# Fitting a helical minibinder to a DUF4265 domain-containing protein

The site on this DUF4265 domain-containing protein from Micromonosporaceae posed a problem of mixed chemistry. Its helices presented aromatic and aliphatic side chains, which favor burial, beside charged groups, which are costly to strip of water. A 94-residue minibinder had to cover the former while accommodating the latter.

Target sequence: MTEPTYVVHSEPAGWPAPLRKAYVSVEHKLPGHVEELWLSDLGEGLARIVCVPFWTDGLARHDVVALDPAGGPIRVHERSGHRVLRVLFTPTAPTGLTEALVPVAEFDGIPHEHWGDRFIVFDIAPSTDPQGLVYSLDKLKAEGHLFWEWGD

Starting binder: SREELIEEGREIFEEEVGFEDDGEDVTAEELKELIKKLKEELEERDEEGDENVVKIALAIVFFLLVLLKKYGPEDFGIDELLQEISKIYNKFVK

In silico complex, binder last:
Amino acid sequence: MTEPTYVVHSEPAGWPAPLRKAYVSVEHKLPGHVEELWLSDLGEGLARIVCVPFWTDGLARHDVVALDPAGGPIRVHERSGHRVLRVLFTPTAPTGLTEALVPVAEFDGIPHEHWGDRFIVFDIAPSTDPQGLVYSLDKLKAEGHLFWEWGD
Amino acid sequence: SREELIEEGREIFEEEVGFEDDGEDVTAEELKELIKKLKEELEERDEEGDENVVKIALAIVFFLLVLLKKYGPEDFGIDELLQEISKIYNKFVK
């Protein structure tokens, strides 16, 4: 049996309980994987994404998605304007560089989530200028320590 | 606010280590030395039970990030500098 491997997020705090989950195939990025997204119900078949997607393209925190009553794929209903910055460190990168990005992000009020020791994603609000974070990412990339991309 | 923390950090640098921003580039070695001095200052305040050590450490971290961005052009080992700033952040702020 080929059970998928799940990419999971810690349950977000500060939202009305209970949260629900949506499952999105990320096969095109990570074979055999499904990402589990946290949603806050808005009623009327709509929900808000309340985590920072790791691998799912075209979704960001605070996007409103339409739920399929037949259990099919979620669909974007309204984009929040948030964007995701994804960062993957190489296996040879110095230990602790993923954590070293945290104060850089905190400087600009940018929330983050980790997946494993070498993968971190940043939630870029539409009002946030990510230039300082991107500067550090480009420098570390030029040193050969990471790859980064926008998740849209 | 971030701007208040940056200014507080600047004042700490001027008063405690005599740093002046005179428009000349700061080398990676100068930044490492500044980080070392400020870490020692934070350790001393923490030993003395200074109740403001968390805020002071955050101000120092934010000002160091300003300096790194301003003076950290193409020839810096930014990975090492970011790790040193992160050690201060993790020890005193989180």
């Amino acid at each position: 049996m080929t059970e998928p491997t799940y990419v999971v997020h810690s349950e977000p705090a500060g939202w009305p309980a209970p949260l629900r989950k949506a499952y999105v195939s990320v096969e095109h990025k990570l074979p055999g994987h499904v990402e589990e997204l946290w949603l806050s119900d808005l009623g009327e078949g709509l929900a808000r994404i309340v985590c920072v997607p790791f691998w799912t393209d075209g979704l960001a925190r605070h996007d409103v998605v339409a739920l399929d009553p037949a259990g099919g794929p979620i669909r974007v209903h309204e984009r929040s304007g948030h964007r995701v910055l994804r960062v993957l460190f190489t296996p040879t990168a110095p230990t602790g560089l993923t954590e070293a990005l945290v104060p850089v992000a905190e400087f600009d009020g940018i929330p983050h989530e980790h997946w494993g020791d070498r993968f971190i994603v940043f939630d870029i609000a539409p009002s946030t200028d990510p230039q300082g974070l991107v500067y550090s990412l480009d420098k570390l990339k030029a040193e050969g320590h990471l790859f980064w991309e926008w998740g849209d | 606010s971030r701007e208040e923390l940056i200014e507080e950090g600047r004042e700490i640098f001027e008063e405690e280590v005599g740093f002046e921003d005179d428009g000349e580039d700061v080398t990676a070695e100068e930044l490492k030395e500044l980080i070392k001095k400020l870490k020692e200052e934070l350790e001393e305040r923490d030993e003395e039970g200074d109740e403001n050590v968390v805020k002071i450490a955050l101000a120092i971290v934010f000002f160091l990030l300003v300096l790194l961005k301003k003076y950290g052009p193409e020839d810096f080992g930014i990975d090492e500098l970011l790790q040193e700033i992160s050690k201060i952040y993790n020890k005193f702020v989180k």

All structures and binding outcomes here were computed, and none was tested by experiment.

Initially, the binder's first and third helices gathered around target Phe107, while its fourth ran past target Leu97, Ala100 and Leu140. Each mutant carried replacements in the binder and was compared with the working design, the best sequence up to that point.

## Gly72→Glu and Asp79→Glu

Carrying Gly72→Glu and Asp79→Glu, the complex was predicted to be far less stable. Loop residue Gly72 had grazed target Tyr135. Asp79, in helix 4, had contacted target Leu97 and hydrogen-bonded to His145, close to the like charge of Glu143. No reliable pose emerged. Glutamate may have prolonged that repulsion or constrained the loop.

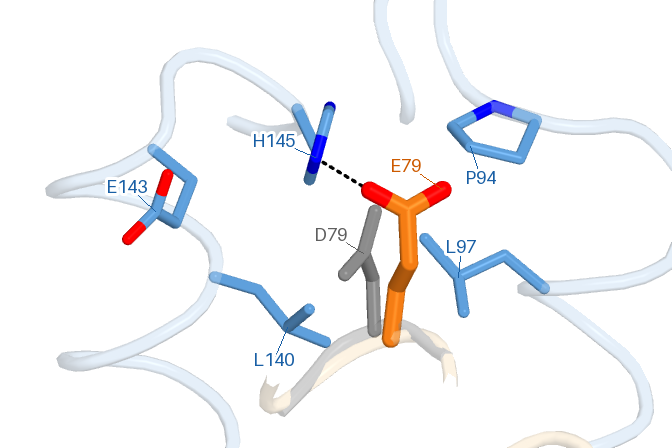
Asp79→Glu near target Leu97, Glu143 and His145, with the old side chain gray, the new one orange and target residues blue. The close-ups each come from a single predicted structure, whose polar contacts are dashed; some don't hold up in repeat predictions, and the text doesn't count them.

## Pro73→Ser

The predicted effect of Pro73→Ser on affinity was severely detrimental. This loop proline had only brushed target Tyr135, yet the mutant could not be placed with confidence. So slight a contact hardly explained the loss; proline's ring may instead have held the loop in shape.

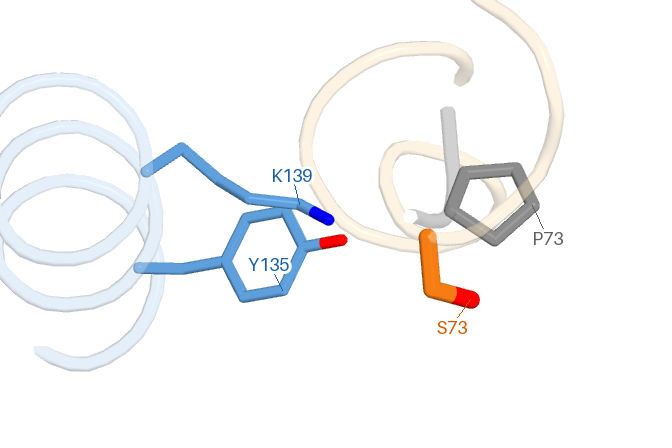
Pro73→Ser with target Tyr135 and Lys139.

## Val61→Thr and Val66→Phe

The sequence containing Val61→Thr and Val66→Phe was predicted to bind more loosely, and its pose was uncertain. In helix 3, Val61 had skimmed target Pro103 and Val66 had rested against Phe107. Either a new hydroxyl in nonpolar surroundings or an oversized ring could have disturbed the fit.

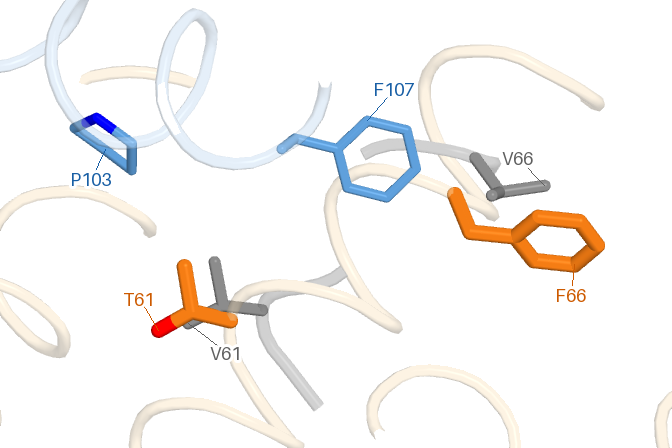
Val66→Phe and Val61→Thr with target Pro103 and Phe107.

## Phe62→Gln and Gly72→Asn

Modelled binding with Phe62→Gln and Gly72→Asn worsened sharply, leaving no dependable arrangement. From helix 3, Phe62 had covered target Glu106 and Phe107, and a flexible amide was probably a poor substitute for its ring. The loop replacement near target Tyr135 may also have contributed.

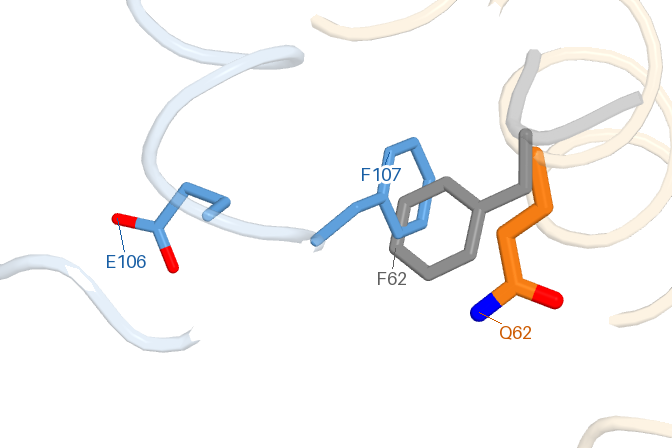
Phe62→Gln beside target Glu106 and Phe107.

## Ile6→Tyr and Phe62→Thr

Checked in silico, Ile6→Tyr with Phe62→Thr looked like a major downgrade, without a settled pose. Ile6, in helix 1, and Phe62 had both pressed on target Phe107. Enlarging one while making the other small and polar plausibly spoiled the hydrophobic enclosure around that ring.

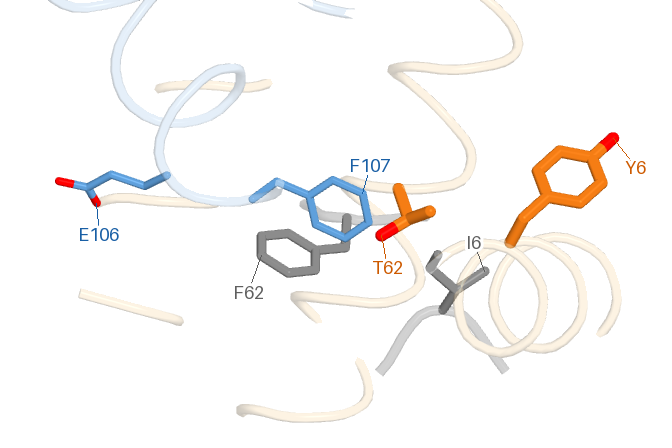
Phe62→Thr and Ile6→Tyr near target Glu106 and Phe107.

## Leu31→Ile and Gly72→Leu

Grafting Leu31→Ile and Gly72→Leu onto the working design greatly loosened its predicted grip and left its placement unresolved. Leu31, in helix 2, had made no lasting target contact. Acidic, neutral polar and hydrophobic residues at 72 had now fared alike, suggesting that the loop needed glycine's backbone freedom, although none was tested alone.

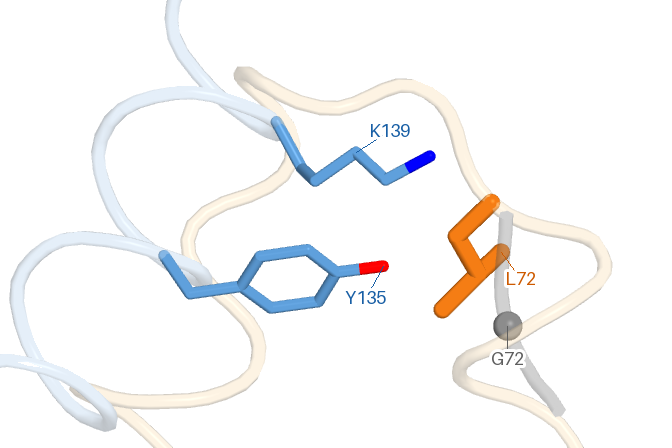
Gly72→Leu, laid onto the earlier design's pose, with target Tyr135 and Lys139.

## Arg2→Ala and Asp79→Tyr

With Arg2→Ala and Asp79→Tyr, the complex appeared much less stable in the calculation, and no trustworthy pose remained. Arg2, in helix 1, had lain against target Phe107 and formed a salt bridge with Asp108. Alanine offered neither the reach nor the charge, while tyrosine may have been too bulky beside target Leu97 and His145.

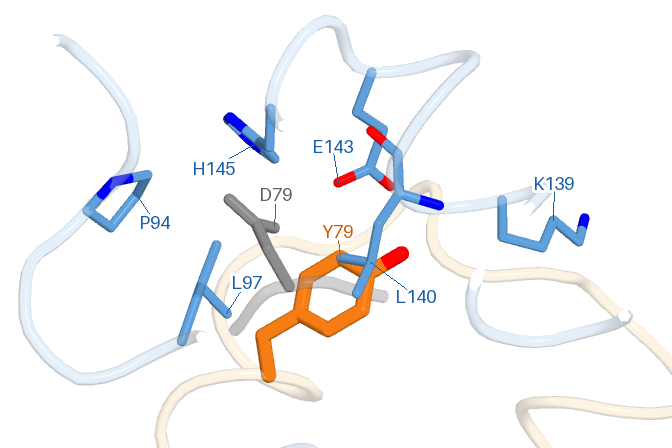
Asp79→Tyr, laid onto the earlier design's pose, near target Leu97, Glu143 and His145.

## Arg2→Lys

The expected effect of Arg2→Lys on affinity was beneficial, and this mutant became the working design. Lysine kept both the packing on target Phe107 and the salt bridge to Asp108. Like arginine, it offered a hydrocarbon stem for the ring and a positive tip for the carboxylate. The unchanged contacts did not reveal why it did better.

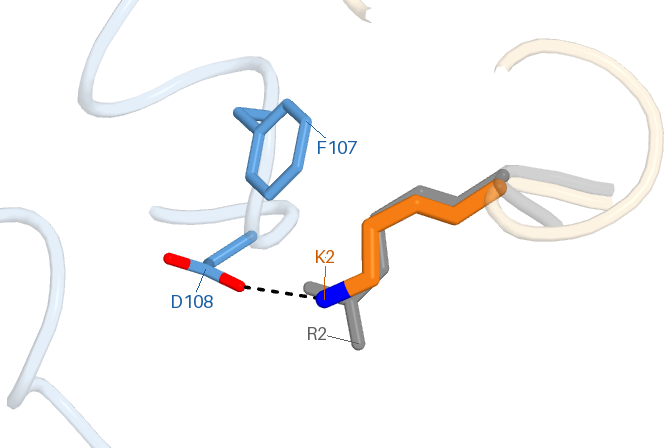
Arg2→Lys with target Phe107 and Asp108.

## Lys69→Phe and Gly77→Asn

The mutant containing Lys69→Phe and Gly77→Asn was computed to bind far more loosely, in no well-defined orientation. Lys69, in helix 3, had leaned on target Tyr135, and loop residue Gly77 had lightly touched Glu143. A rigid ring may have fitted worse than lysine's pliable chain, or asparagine may have strained the turn into helix 4.

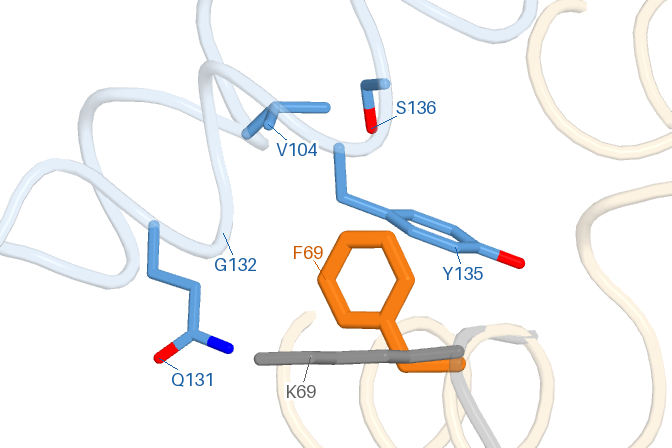
Lys69→Phe, laid onto the earlier design's pose, near target Gly132, Tyr135 and Ser136.

## Ser86→Lys

Predicted binding with Ser86→Lys deteriorated greatly. Ser86, in helix 4, had sat against target Ala100, whereas the mutant found no convincing pose. Contact between such small residues implied a close approach of the helices, probably with little room for a long, charged side chain.

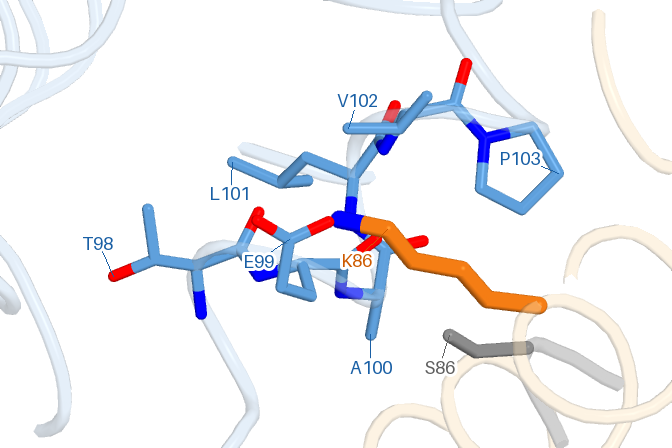
Ser86→Lys, laid onto the earlier design's pose, near target Glu99, Ala100 and Pro103.

## Ile78→Gly

Assessed computationally, Ile78→Gly looked like a large step down, with no secure placement. At the start of helix 4, Ile78 had packed against target Lys139 and Leu140 and made a backbone hydrogen bond with Glu143. Glycine removed the nonpolar surface and may also have loosened the helix.

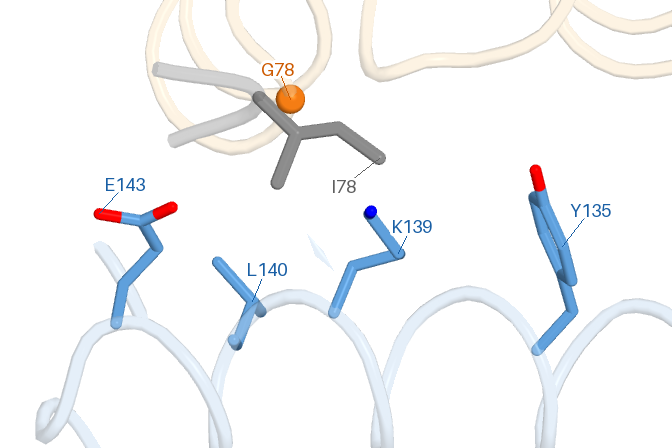
Ile78→Gly with target Lys139, Leu140 and Glu143.

## Leu65→His and Lys94→Arg

Introducing Leu65→His and Lys94→Arg drastically weakened the modelled grip, and the pose became indeterminate. Leu65, in helix 3, had nestled against target Val104 and Phe107, while terminal Lys94 had paired with target Glu99. Since arginine preserved the charge, burying a polar imidazole seemed the likelier cause.

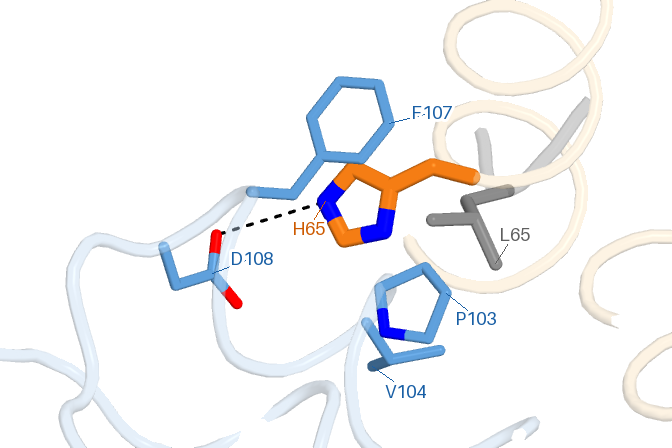
Leu65→His near target Pro103, Val104 and Phe107.

## Lys69→Asn and Gln83→Ala

Carrying Lys69→Asn and Gln83→Ala, the complex was expected to be much less stable and yielded no credible pose. Gln83, in helix 4, had touched target Leu97 and hydrogen-bonded to the backbone of Thr95. Both replacements shortened side chains, perhaps leaving target Tyr135 and Leu97 poorly covered.

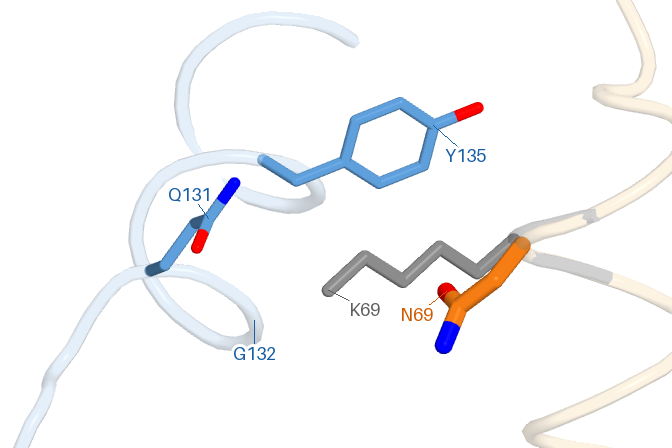
Lys69→Asn, laid onto the earlier design's pose, with target Gln131, Gly132 and Tyr135.

## Ile78→Phe and Asp79→Ala

The predicted effect of Ile78→Phe with Asp79→Ala on affinity was strongly beneficial, and both entered the working design. Phe78 retained isoleucine's contacts with target Lys139 and Leu140 and extended to Tyr135 and Ser136. Ala79 gave up target His145 but still touched Leu97, and no longer held a negative charge beside Glu143. Both positions kept their backbone hydrogen bonds with that glutamate.

Nearby, binder Glu74 and Gly77 gained backbone hydrogen bonds with target Lys139 and Glu143, respectively, and binder Leu82 shifted from target Leu140 to Ala100. Broader packing and relief of repulsion were both plausible causes, but their shares could not be separated.

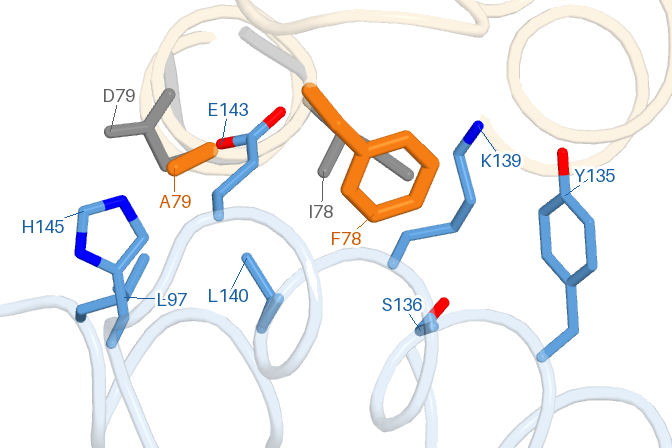
Ile78→Phe and Asp79→Ala with target Leu97, Tyr135, Lys139, Leu140 and Glu143.

## Ile6→Leu and Leu68→Phe

The sequence containing Ile6→Leu and Leu68→Phe bound far more loosely in the model. Leu6 lost isoleucine's steady contact with target Phe107. Phe68, in helix 3, merely grazed target Tyr135, as leucine had, along with Lys139.

Binder Lys2 and Val66 also left target Phe107, and Phe62 left Glu106. Binder Leu5 and Val61 moved onto Phe107 and Leu82 regained target Leu140, evidently without compensating. The rearrangement suggested that shape mattered here as well as hydrophobicity.

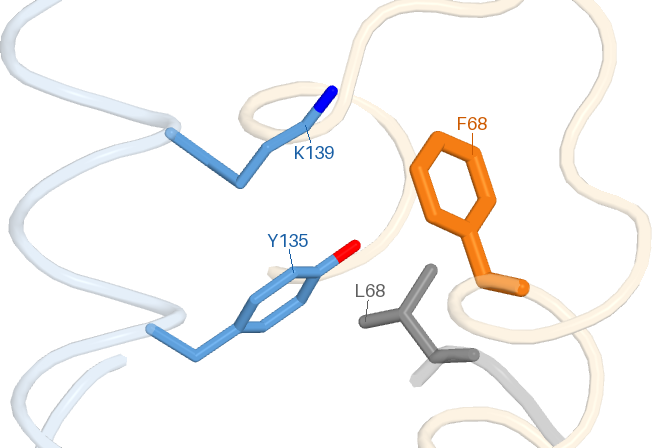
Leu68→Phe beside target Tyr135 and Lys139.

## Leu38→Met and Gln83→Leu

Computed binding with Leu38→Met and Gln83→Leu improved, and both were carried forward. Leu83 surrendered the hydrogen bond to target Thr95 but spread across Pro94, Gly96 and Leu97, a largely nonpolar surface suited to a branched hydrocarbon. Position 38, in helix 2, had no persistent target contact before or after. Leu83 was thus the likelier source of the gain, though an internal effect of methionine remained possible.

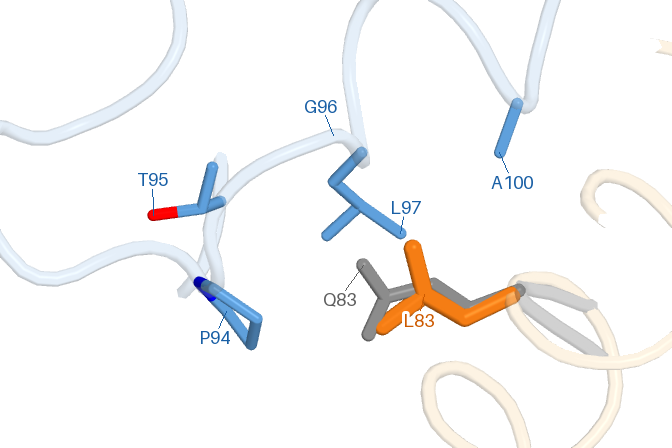
Gln83→Leu with target Pro94, Thr95, Gly96 and Leu97.

## Lys69→Arg and Leu83→Glu

Examined in silico, Lys69→Arg with Leu83→Glu looked like a downgrade. Lys69 had made a backbone hydrogen bond and a packing contact with target Tyr135; arginine turned instead to Phe107 and Gly132 and formed a salt bridge with Asp108. Glu83 kept only target Leu97, and binder Tyr89 lost target Val102. The new ion pair apparently did not repay the lost contacts.

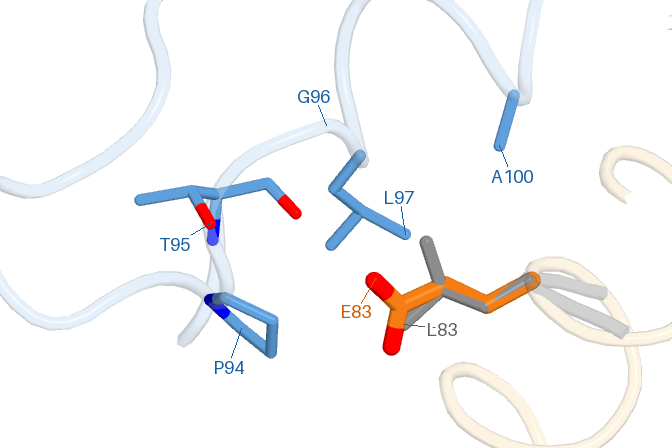
Leu83→Glu near target Pro94, Gly96 and Leu97.

## Leu83→Gln and Tyr89→Arg

Grafting Leu83→Gln and Tyr89→Arg onto the working design loosened its predicted grip. Gln83 recovered the hydrogen bond to target Thr95 and still touched Leu97, but released Pro94 and Gly96. In helix 4, Arg89 exchanged tyrosine's packing on target Val102 and Pro103 for a salt bridge with Glu106. Both traded nonpolar contact for polar bonds, which probably gained little in competition with water.

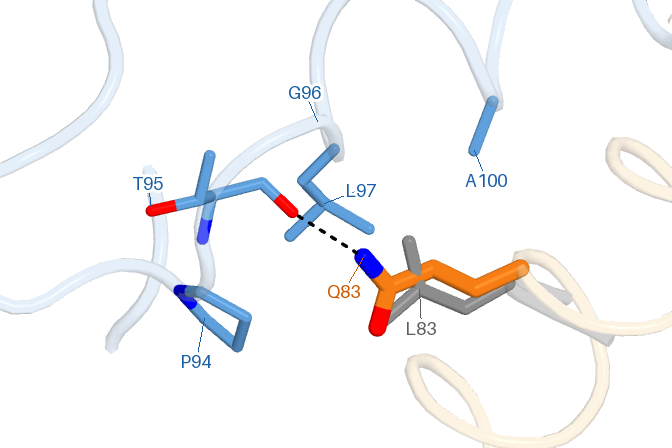
Leu83→Gln near target Pro94, Thr95 and Leu97.

## What the target asked of a binder

The best design combined Arg2→Lys, Leu38→Met, Ile78→Phe, Asp79→Ala and Gln83→Leu. It had a confidently modelled interface and was predicted to bind far better than the starting sequence.

Final binder: SKEELIEEGREIFEEEVGFEDDGEDVTAEELKELIKKMKEELEERDEEGDENVVKIALAIVFFLLVLLKKYGPEDFGFAELLLEISKIYNKFVK

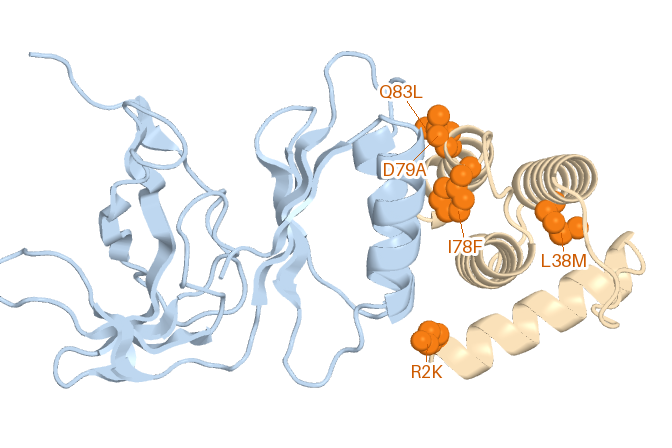
The whole final complex, with the target pale blue, the binder pale orange and side chains that differ from the start as orange spheres.

The predictions favored a closely fitted hydrophobic enclosure for target Phe107, built from binder Ile6, Phe62, Leu65 and Val66, with Lys2 reaching past the ring to target Asp108. Along helix 4, they favored an aromatic residue at 78 against target Tyr135 and Leu140, paired with a small, uncharged one at 79 near Glu143. Leucine at 83 suited target Pro94 and Leu97, a small residue at 86 suited Ala100, and tyrosine at 89 covered Val102 and Pro103. Binder Lys69 against target Tyr135, and the loop residues Gly72, Pro73 and Gly77, appeared best left alone.

The models disfavored polar residues or altered shapes around target Phe107, removal of the side chain at binder position 78, a long charged chain at 86, and salt bridges bought at the expense of packing. Of these preferences, only those at 2, 73 and 86, and the need for a side chain at 78, rested on single replacements; the rest were inferred from paired changes.